Biochemist: The target is an archaeal ArnR1-like winged helix-turn-helix domain-containing protein, with this sequence: MTRSKSPPPSKAAERLMEYLDIIKMAQDQRGKALWYDIYRRAGNQYQTDSMIQYLQDNGLIGGNKEEGYHMTEKGHTWHDILKKHRDLVGVLTRELSGDRRKEW

The starting minibinder is: MTEEEVEAMSNEELRRFLRIIMKRQNRLIRLMENGGDPDPKMIQTKQDMLARQARLIVRVLRRRRAEEEEEEEEEEEEQ

The two are predicted to dock like this:
Amino acid sequence: MTRSKSPPPSKAAERLMEYLDIIKMAQDQRGKALWYDIYRRAGNQYQTDSMIQYLQDNGLIGGNKEEGYHMTEKGHTWHDILKKHRDLVGVLTRELSGDRRKEW
Amino acid sequence: MTEEEVEAMSNEELRRFLRIIMKRQNRLIRLMENGGDPDPKMIQTKQDMLARQARLIVRVLRRRRAEEEEEEEEEEEEQ
């Protein structure tokens, strides 16, 4: 039995964008994001630590658990790209779904 | 594609292009996430080109739908 946990590309991108949203909001409000801010979305320690490691490995956030985390310039750039992706896919999905209904 | 080329296409052809654009967007995101640290500017440039093309196609499809709805309303009133 395989527990492959790579979600579909669009779903993985949406999840990544949501975490970057959380970090950006925490940084805007308090100057930094805490480990717990990410835990609230992830739900458990393993997923929290895994997401933080991914974000750090790709250079999207800086800092550490003790001092708090912040988005890097690369992180802001990825966040913008992911937001535009979500918005565009949403428009395309609505247009393609609505057209199918219309043809019926 | 130019506006003139899009206007010459059927709704079916335009929807096919939107599906291609969606697939290319998804691949672009996968490349960004897993592709050996590609240049974010290149990703943004390609994303912007795809978005411009999609906006043009969606604009035409929405206009055509609005025209069809006006024609349907006129036919219902006449009947």

Structural biologist: All the structures and outcomes here are computed, and none has been confirmed by experiment.

Biochemist: Suppose the binder takes p.Gln44Trp. Is that an upgrade in predicted binding?

Structural biologist: No, a predicted downgrade. Gln44, in the binder's third helix, rests against the target's Ile81. Tryptophan keeps that contact, but the nearby salt bridge from binder Asp48 to target Lys84 disappears. The bulky ring may disturb its neighbours while finding no new partner.

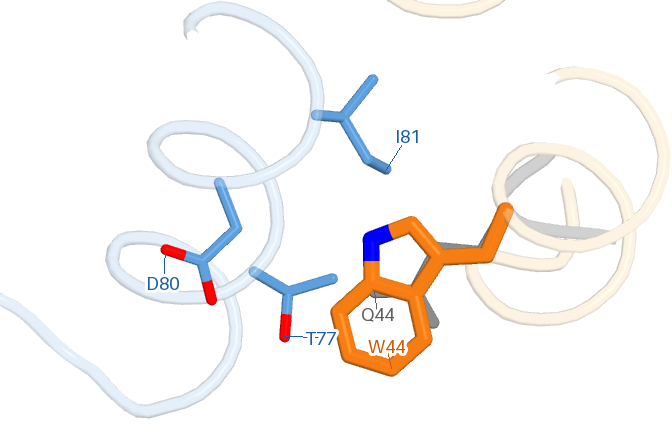
Close-up of p.Gln44Trp, with the old side chain gray, the new one orange, and target Thr77, Asp80 and Ile81 blue. Here and below, any dashes link polar atoms that lie close in one sampled model; only those that persist from model to model count as bonds in the text.

Biochemist: Compare p.Arg30Thr with the current lead, still the starting design. Which is predicted to bind more tightly?

Structural biologist: Neither; they look equivalent. Arg30, in the binder's second helix, lies against target Pro9, which the shorter threonine hardly reaches. Binder Leu18 and Leu61 also lose touch with target Glu95. These contacts seem to contribute little.

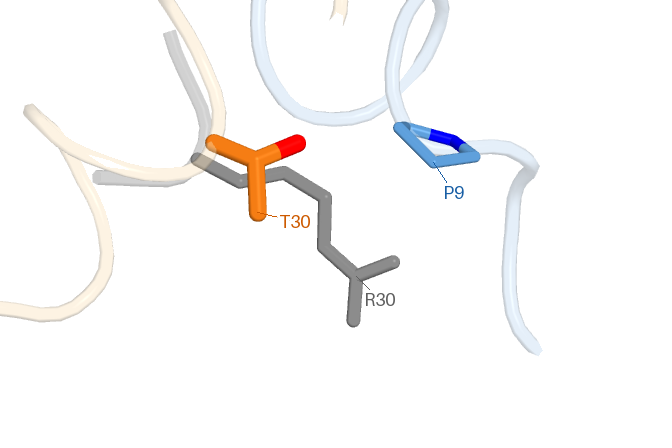
Close-up of p.Arg30Thr with target Pro9.

Biochemist: Does combining p.Gln25Trp, p.Met32Lys, p.Asp37Glu and p.Val58Arg compromise predicted recognition?

Structural biologist: Yes, it is predicted to suffer badly, and the binder cannot be placed reliably. In the lead, binder Gln25 hydrogen-bonds to target His85, Met32 nestles against target Trp78, Ile81 and Leu82, loop residue Asp37 pairs with target Lys74, and Val58 meets target Val91 and Glu95. Putting lysine on a hydrophobic patch could be costly, but no change can be blamed individually.

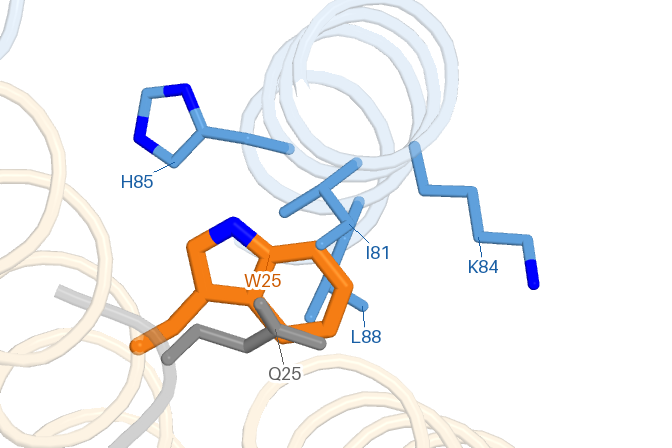
Close-up of p.Gln25Trp with target Ile81, Lys84, His85 and Leu88.

Biochemist: Describe how p.Met32Leu is expected to bind relative to the current lead.

Structural biologist: Much as the lead does, by prediction. At this second-helix site, leucine keeps methionine's contacts with target Trp78 and Ile81 but lets go of Leu82, while binder Gln44 gains a hydrogen bond to target Asp80. Either hydrophobic side chain appears to suit the patch.

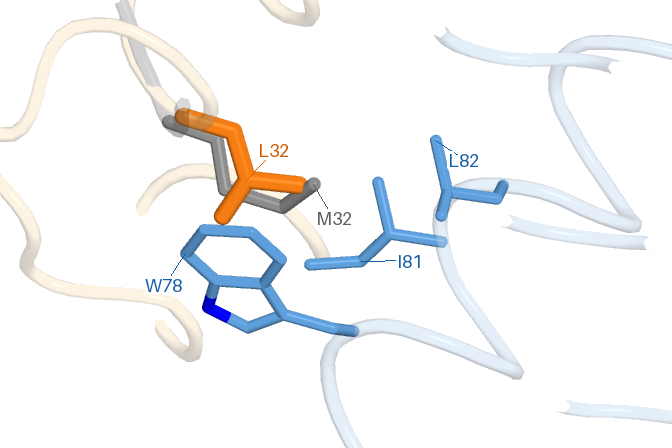
Close-up of p.Met32Leu with target Trp78, Ile81 and Leu82.

Biochemist: If we swap in p.Arg19Tyr, does predicted binding improve?

Structural biologist: No, the prediction is more of a wash. Arginine and tyrosine both lean on target Leu96 from the second helix, although binder Leu61 slips away from target Glu95. The position probably supplies nonpolar surface, which either arginine's stalk or an aromatic ring can offer.

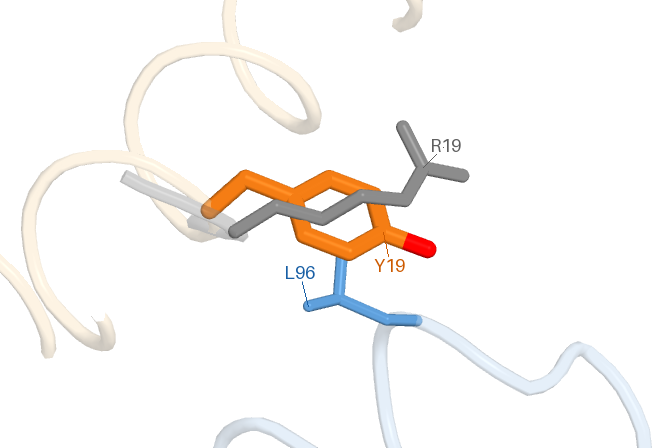
Close-up of p.Arg19Tyr with target Leu96.

Biochemist: Between p.Leu18Gln and the current lead, which has the tighter modelled binding?

Structural biologist: The lead is predicted to bind more tightly. Its Leu18, in the second helix, sits against target Leu92, Glu95 and Leu96. Glutamine retains the leucines but loses Glu95, and new contacts from binder Ile21 to target Leu92 and binder Met22 to target Pro7 don't compensate. A polar amide is probably a poor match for those greasy neighbours.

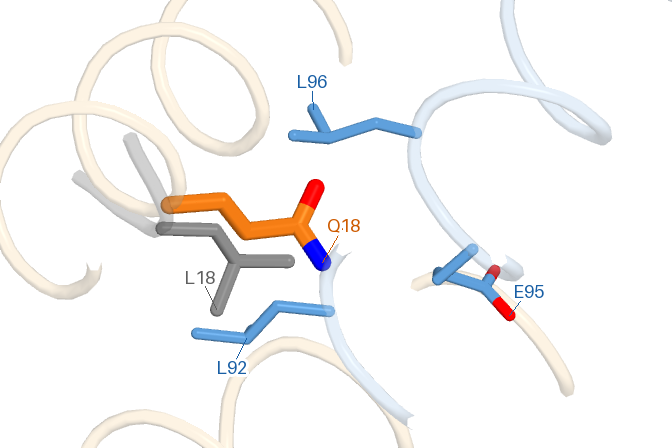
Close-up of p.Leu18Gln with target Leu92, Glu95 and Leu96.

Biochemist: Does p.Glu68Gly harm predicted recognition of the target?

Structural biologist: No, it looks unaffected in the prediction. Neither glutamate nor glycine at this third-helix position makes lasting contact with the target, so there seems little to lose.

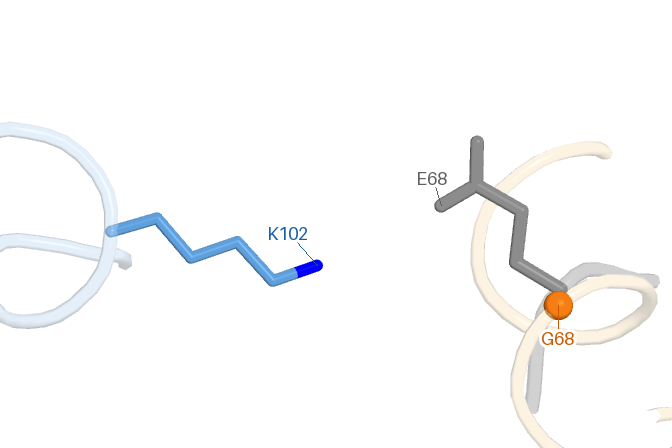
Close-up of p.Glu68Gly with target Lys102.

Biochemist: How is a variant with p.Leu18Glu, p.Pro40Ala, p.Gln47Glu and p.Glu68Ala expected to bind?

Structural biologist: Far more weakly than the lead, by prediction, with no trustworthy arrangement of the complex. In the lead, binder Pro40 touches target Thr77, Gln47 hydrogen-bonds to the backbone of target Ile81, and Glu68 has no steady partner. Glutamate at binder position 18 would bring a charge beside the target's leucines and its acidic Glu95. That is a plausible cause, though this variant cannot isolate it.

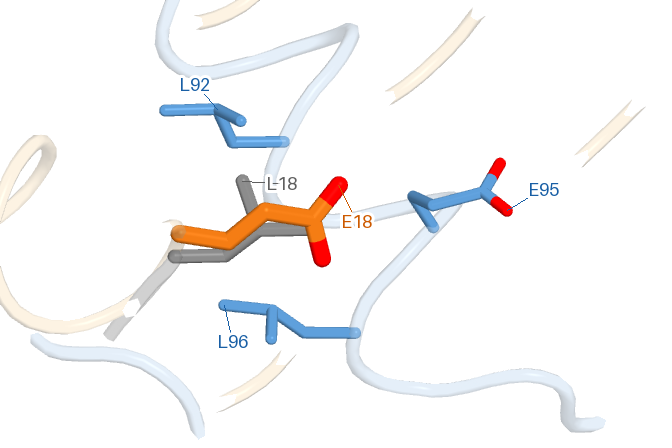
Close-up of p.Leu18Glu with target Leu92, Glu95 and Leu96.

Biochemist: Suppose we introduce p.Arg15Met. Is that a predicted upgrade?

Structural biologist: Yes, a predicted upgrade, and it becomes the current lead. Arg15, in the binder's second helix, contacts target Leu96 and forms a salt bridge with target Asp99. Methionine keeps only Leu96, and binder Leu61 loses target Glu95. Methionine may suit the leucine better, but the contacts alone don't explain the gain.

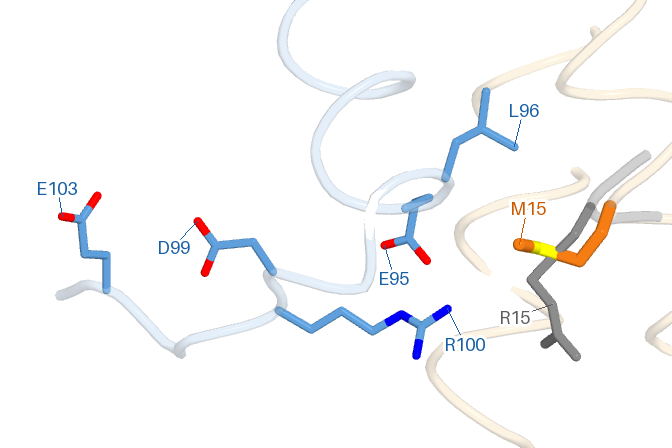
Close-up of p.Arg15Met with target Glu95, Leu96, Asp99, Arg100 and Glu103.

Biochemist: Set p.Ala51Ile beside this new lead. Which is expected to hold the target more tightly?

Structural biologist: Neither; the predictions are about level. Ala51, in the third helix, only grazes target Leu88, whereas isoleucine settles against both Leu88 and Lys84. There is apparently room for it, but the extra contact brings no clear benefit here.

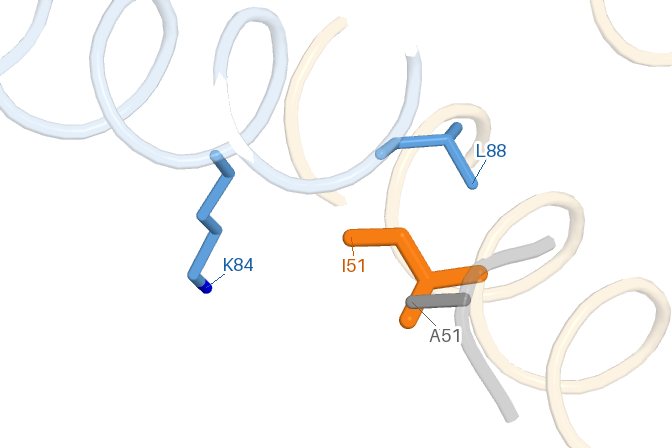
Close-up of p.Ala51Ile with target Lys84 and Leu88.

Biochemist: Do p.Leu18Phe, p.Arg19Val, p.Gln44Asn and p.Ala51Phe together compromise predicted recognition?

Structural biologist: Yes, the predicted loss is severe, and no dependable binding mode emerges. In the lead, binder Leu18 and Arg19 share target Leu96, Gln44 meets target Ile81, and Ala51 skims target Leu88. The phenylalanines might crowd the interface, but their effects cannot be separated from the other changes.

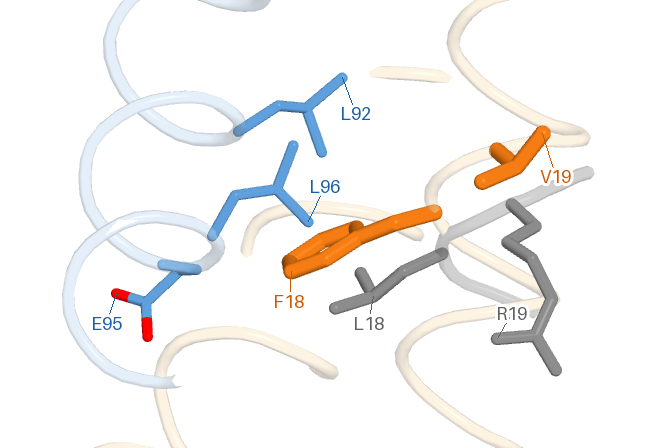
Close-up of p.Leu18Phe and p.Arg19Val with target Leu92, Glu95 and Leu96.

Biochemist: Describe the modelled binding of p.Gln25Ser against the current lead.

Structural biologist: It is predicted to bind about equally well. Gln25, in the second helix, hydrogen-bonds to target His85 and lies against Leu88; serine only brushes them. Binder Asn26 picks up a hydrogen bond to His85, while binder Glu33 and Pro40 reach target Ala13 and Lys74. Meanwhile binder Gln47 loses target Ile81, and binder Leu18 loses target Leu96. The gains and losses may cancel.

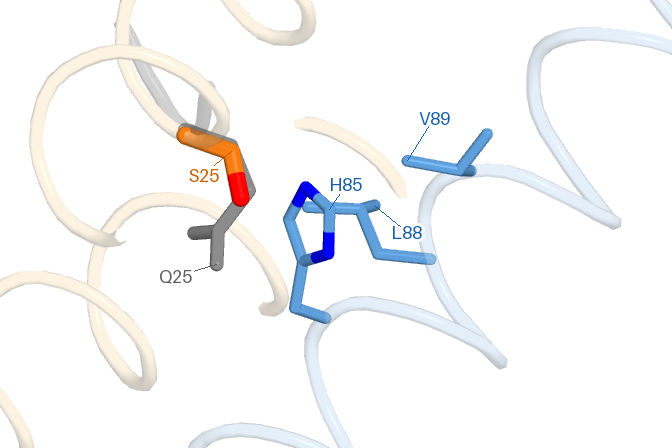
Close-up of p.Gln25Ser with target His85, Leu88 and Val89.

Biochemist: Suppose we combine p.Met22Ile, p.Gln25Ser, p.Met32Leu and p.Ala51Ile. Does predicted binding improve?

Structural biologist: Yes, it is a predicted step up, and the whole set carries forward into a new lead. Binder Met22, in the second helix, spans target Val89, Leu92 and Thr93, whereas isoleucine touches just Leu92, joined by binder Ile21. Binder Ser25 and Asn26 both hydrogen-bond to target His85. Binder Leu32 covers target Trp78, Ile81 and Leu82, and binder Ile51 reaches target Lys84 and Leu88. Binder Glu33 also gains a hydrogen bond to target Ala13's backbone, and binder Arg62 no longer sits near the like-charged target Arg94.

The changes at 25, 32 and 51 each look neutral alone, but p.Met22Ile has no variant of its own, so the benefit could come from it or from the combination.

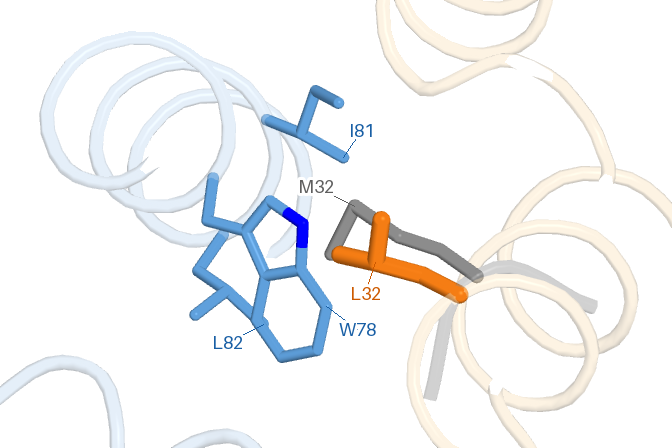
Close-up of p.Met32Leu with target Trp78, Ile81 and Leu82.

Biochemist: Which is predicted to bind more tightly, p.Glu33Leu or the current lead?

Structural biologist: The prediction favors p.Glu33Leu, which takes over as lead. Glu33, in the second helix, touches target Ala13 and hydrogen-bonds to its backbone. Leucine gives up that bond, keeps the Ala13 contact and adds target Trp78. It probably extends the hydrophobic patch begun by binder Leu32 while removing a charge from nonpolar surroundings.

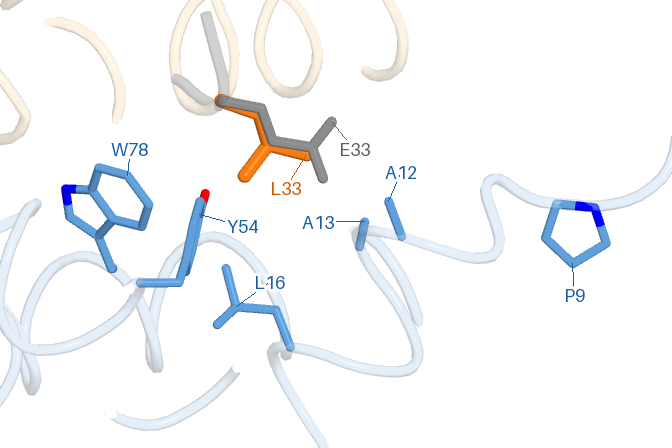
Close-up of p.Glu33Leu with target Pro9, Ala12, Ala13, Leu16, Tyr54 and Trp78.

Biochemist: Does p.Arg65Ser impair modelled recognition?

Structural biologist: No, predicted recognition is essentially unchanged. Arg65, in the third helix, forms a salt bridge with target Glu95 but also lies against the positively charged target Arg100. Serine loses the bridge and scarcely reaches Arg100, while binder Asp37 gains a salt bridge with target Lys74. Losing an attraction along with a repulsion may even out.

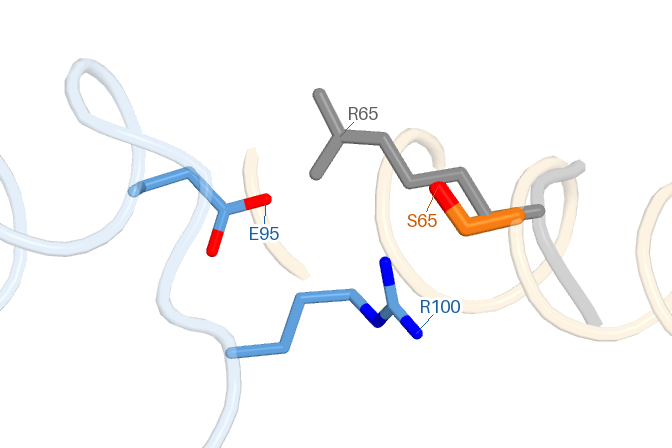
Close-up of p.Arg65Ser with target Glu95 and Arg100.

Biochemist: How does expected binding compare for a variant carrying p.Met15Lys, p.Lys41Arg, p.Gln44Asn and p.Gln47Met?

Structural biologist: It is predicted to match the lead, which stays in place. Binder Lys15 touches target Leu96 as methionine does. Position 41 goes from grazing target Glu73 and Thr77 to having no steady partner. Binder Asn44 keeps target Ile81 but hydrogen-bonds to Lys84 instead of Asp80. Binder Met47 rests against target Lys84 and His85, which glutamine only skims, and binder Leu18 loses target Glu95. Individual effects could be offsetting one another.

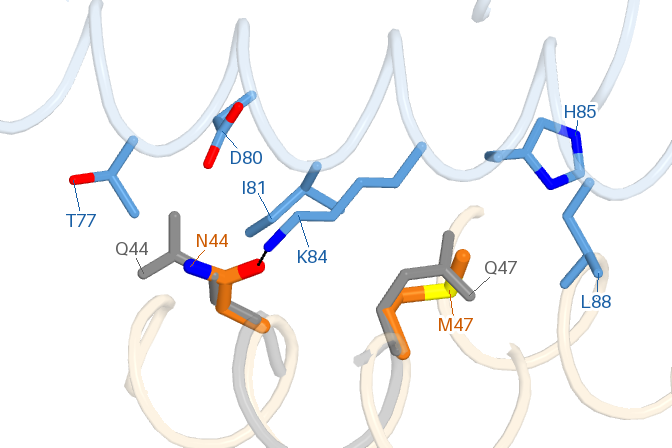
Close-up of p.Gln47Met and p.Gln44Asn with target Thr77, Asp80, Ile81, Lys84, His85 and Leu88.

Biochemist: Which design comes out best overall?

Structural biologist: The one carrying p.Arg15Met, p.Met22Ile, p.Gln25Ser, p.Met32Leu, p.Glu33Leu and p.Ala51Ile. It is predicted to bind far better than the starting design, with a confidently modelled interface. Its sequence is: MTEEEVEAMSNEELMRFLRIIIKRSNRLIRLLLNGGDPDPKMIQTKQDMLIRQARLIVRVLRRRRAEEEEEEEEEEEEQ

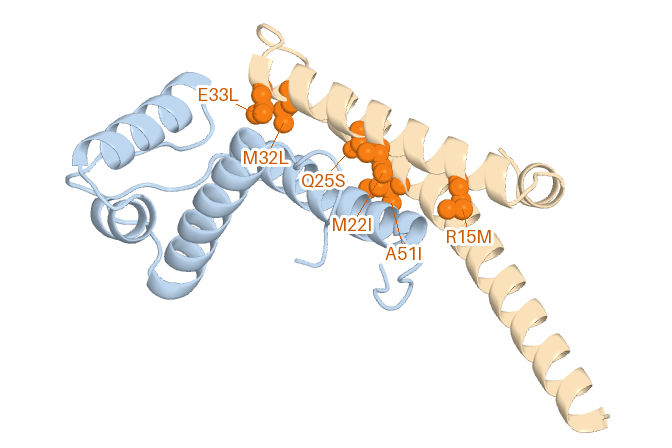
The whole final complex, with the target pale blue, the binder pale orange, and side chains that differ from the start as orange spheres.

Biochemist: What does this target want from a binder?

Structural biologist: The predictions favor hydrophobic side chains along the binder's second helix. Met15, Leu18, Ile21 and Ile22 cover the patch around target Leu92 and Leu96, while Ile29, Leu32 and Leu33 cover the one around target Trp78, Ile81 and Leu82. Between them, polar Ser25 and Asn26 hydrogen-bond to target His85. On the third helix, binder Ile43 and Ile51 add nonpolar contact, Gln44 bonds to target Asp80, Asp48 pairs with target Lys84, and Arg62 pairs with target Glu95.

Binder positions 19, 30, 65 and 68 tolerate the single changes tried, and not every salt bridge is worth keeping. The predictions argue against glutamine at binder position 18 and tryptophan at 44. More tentatively, since the evidence comes from combined changes, they discourage charges at 18 or 32 and large aromatic rings at 18, 25 or 51.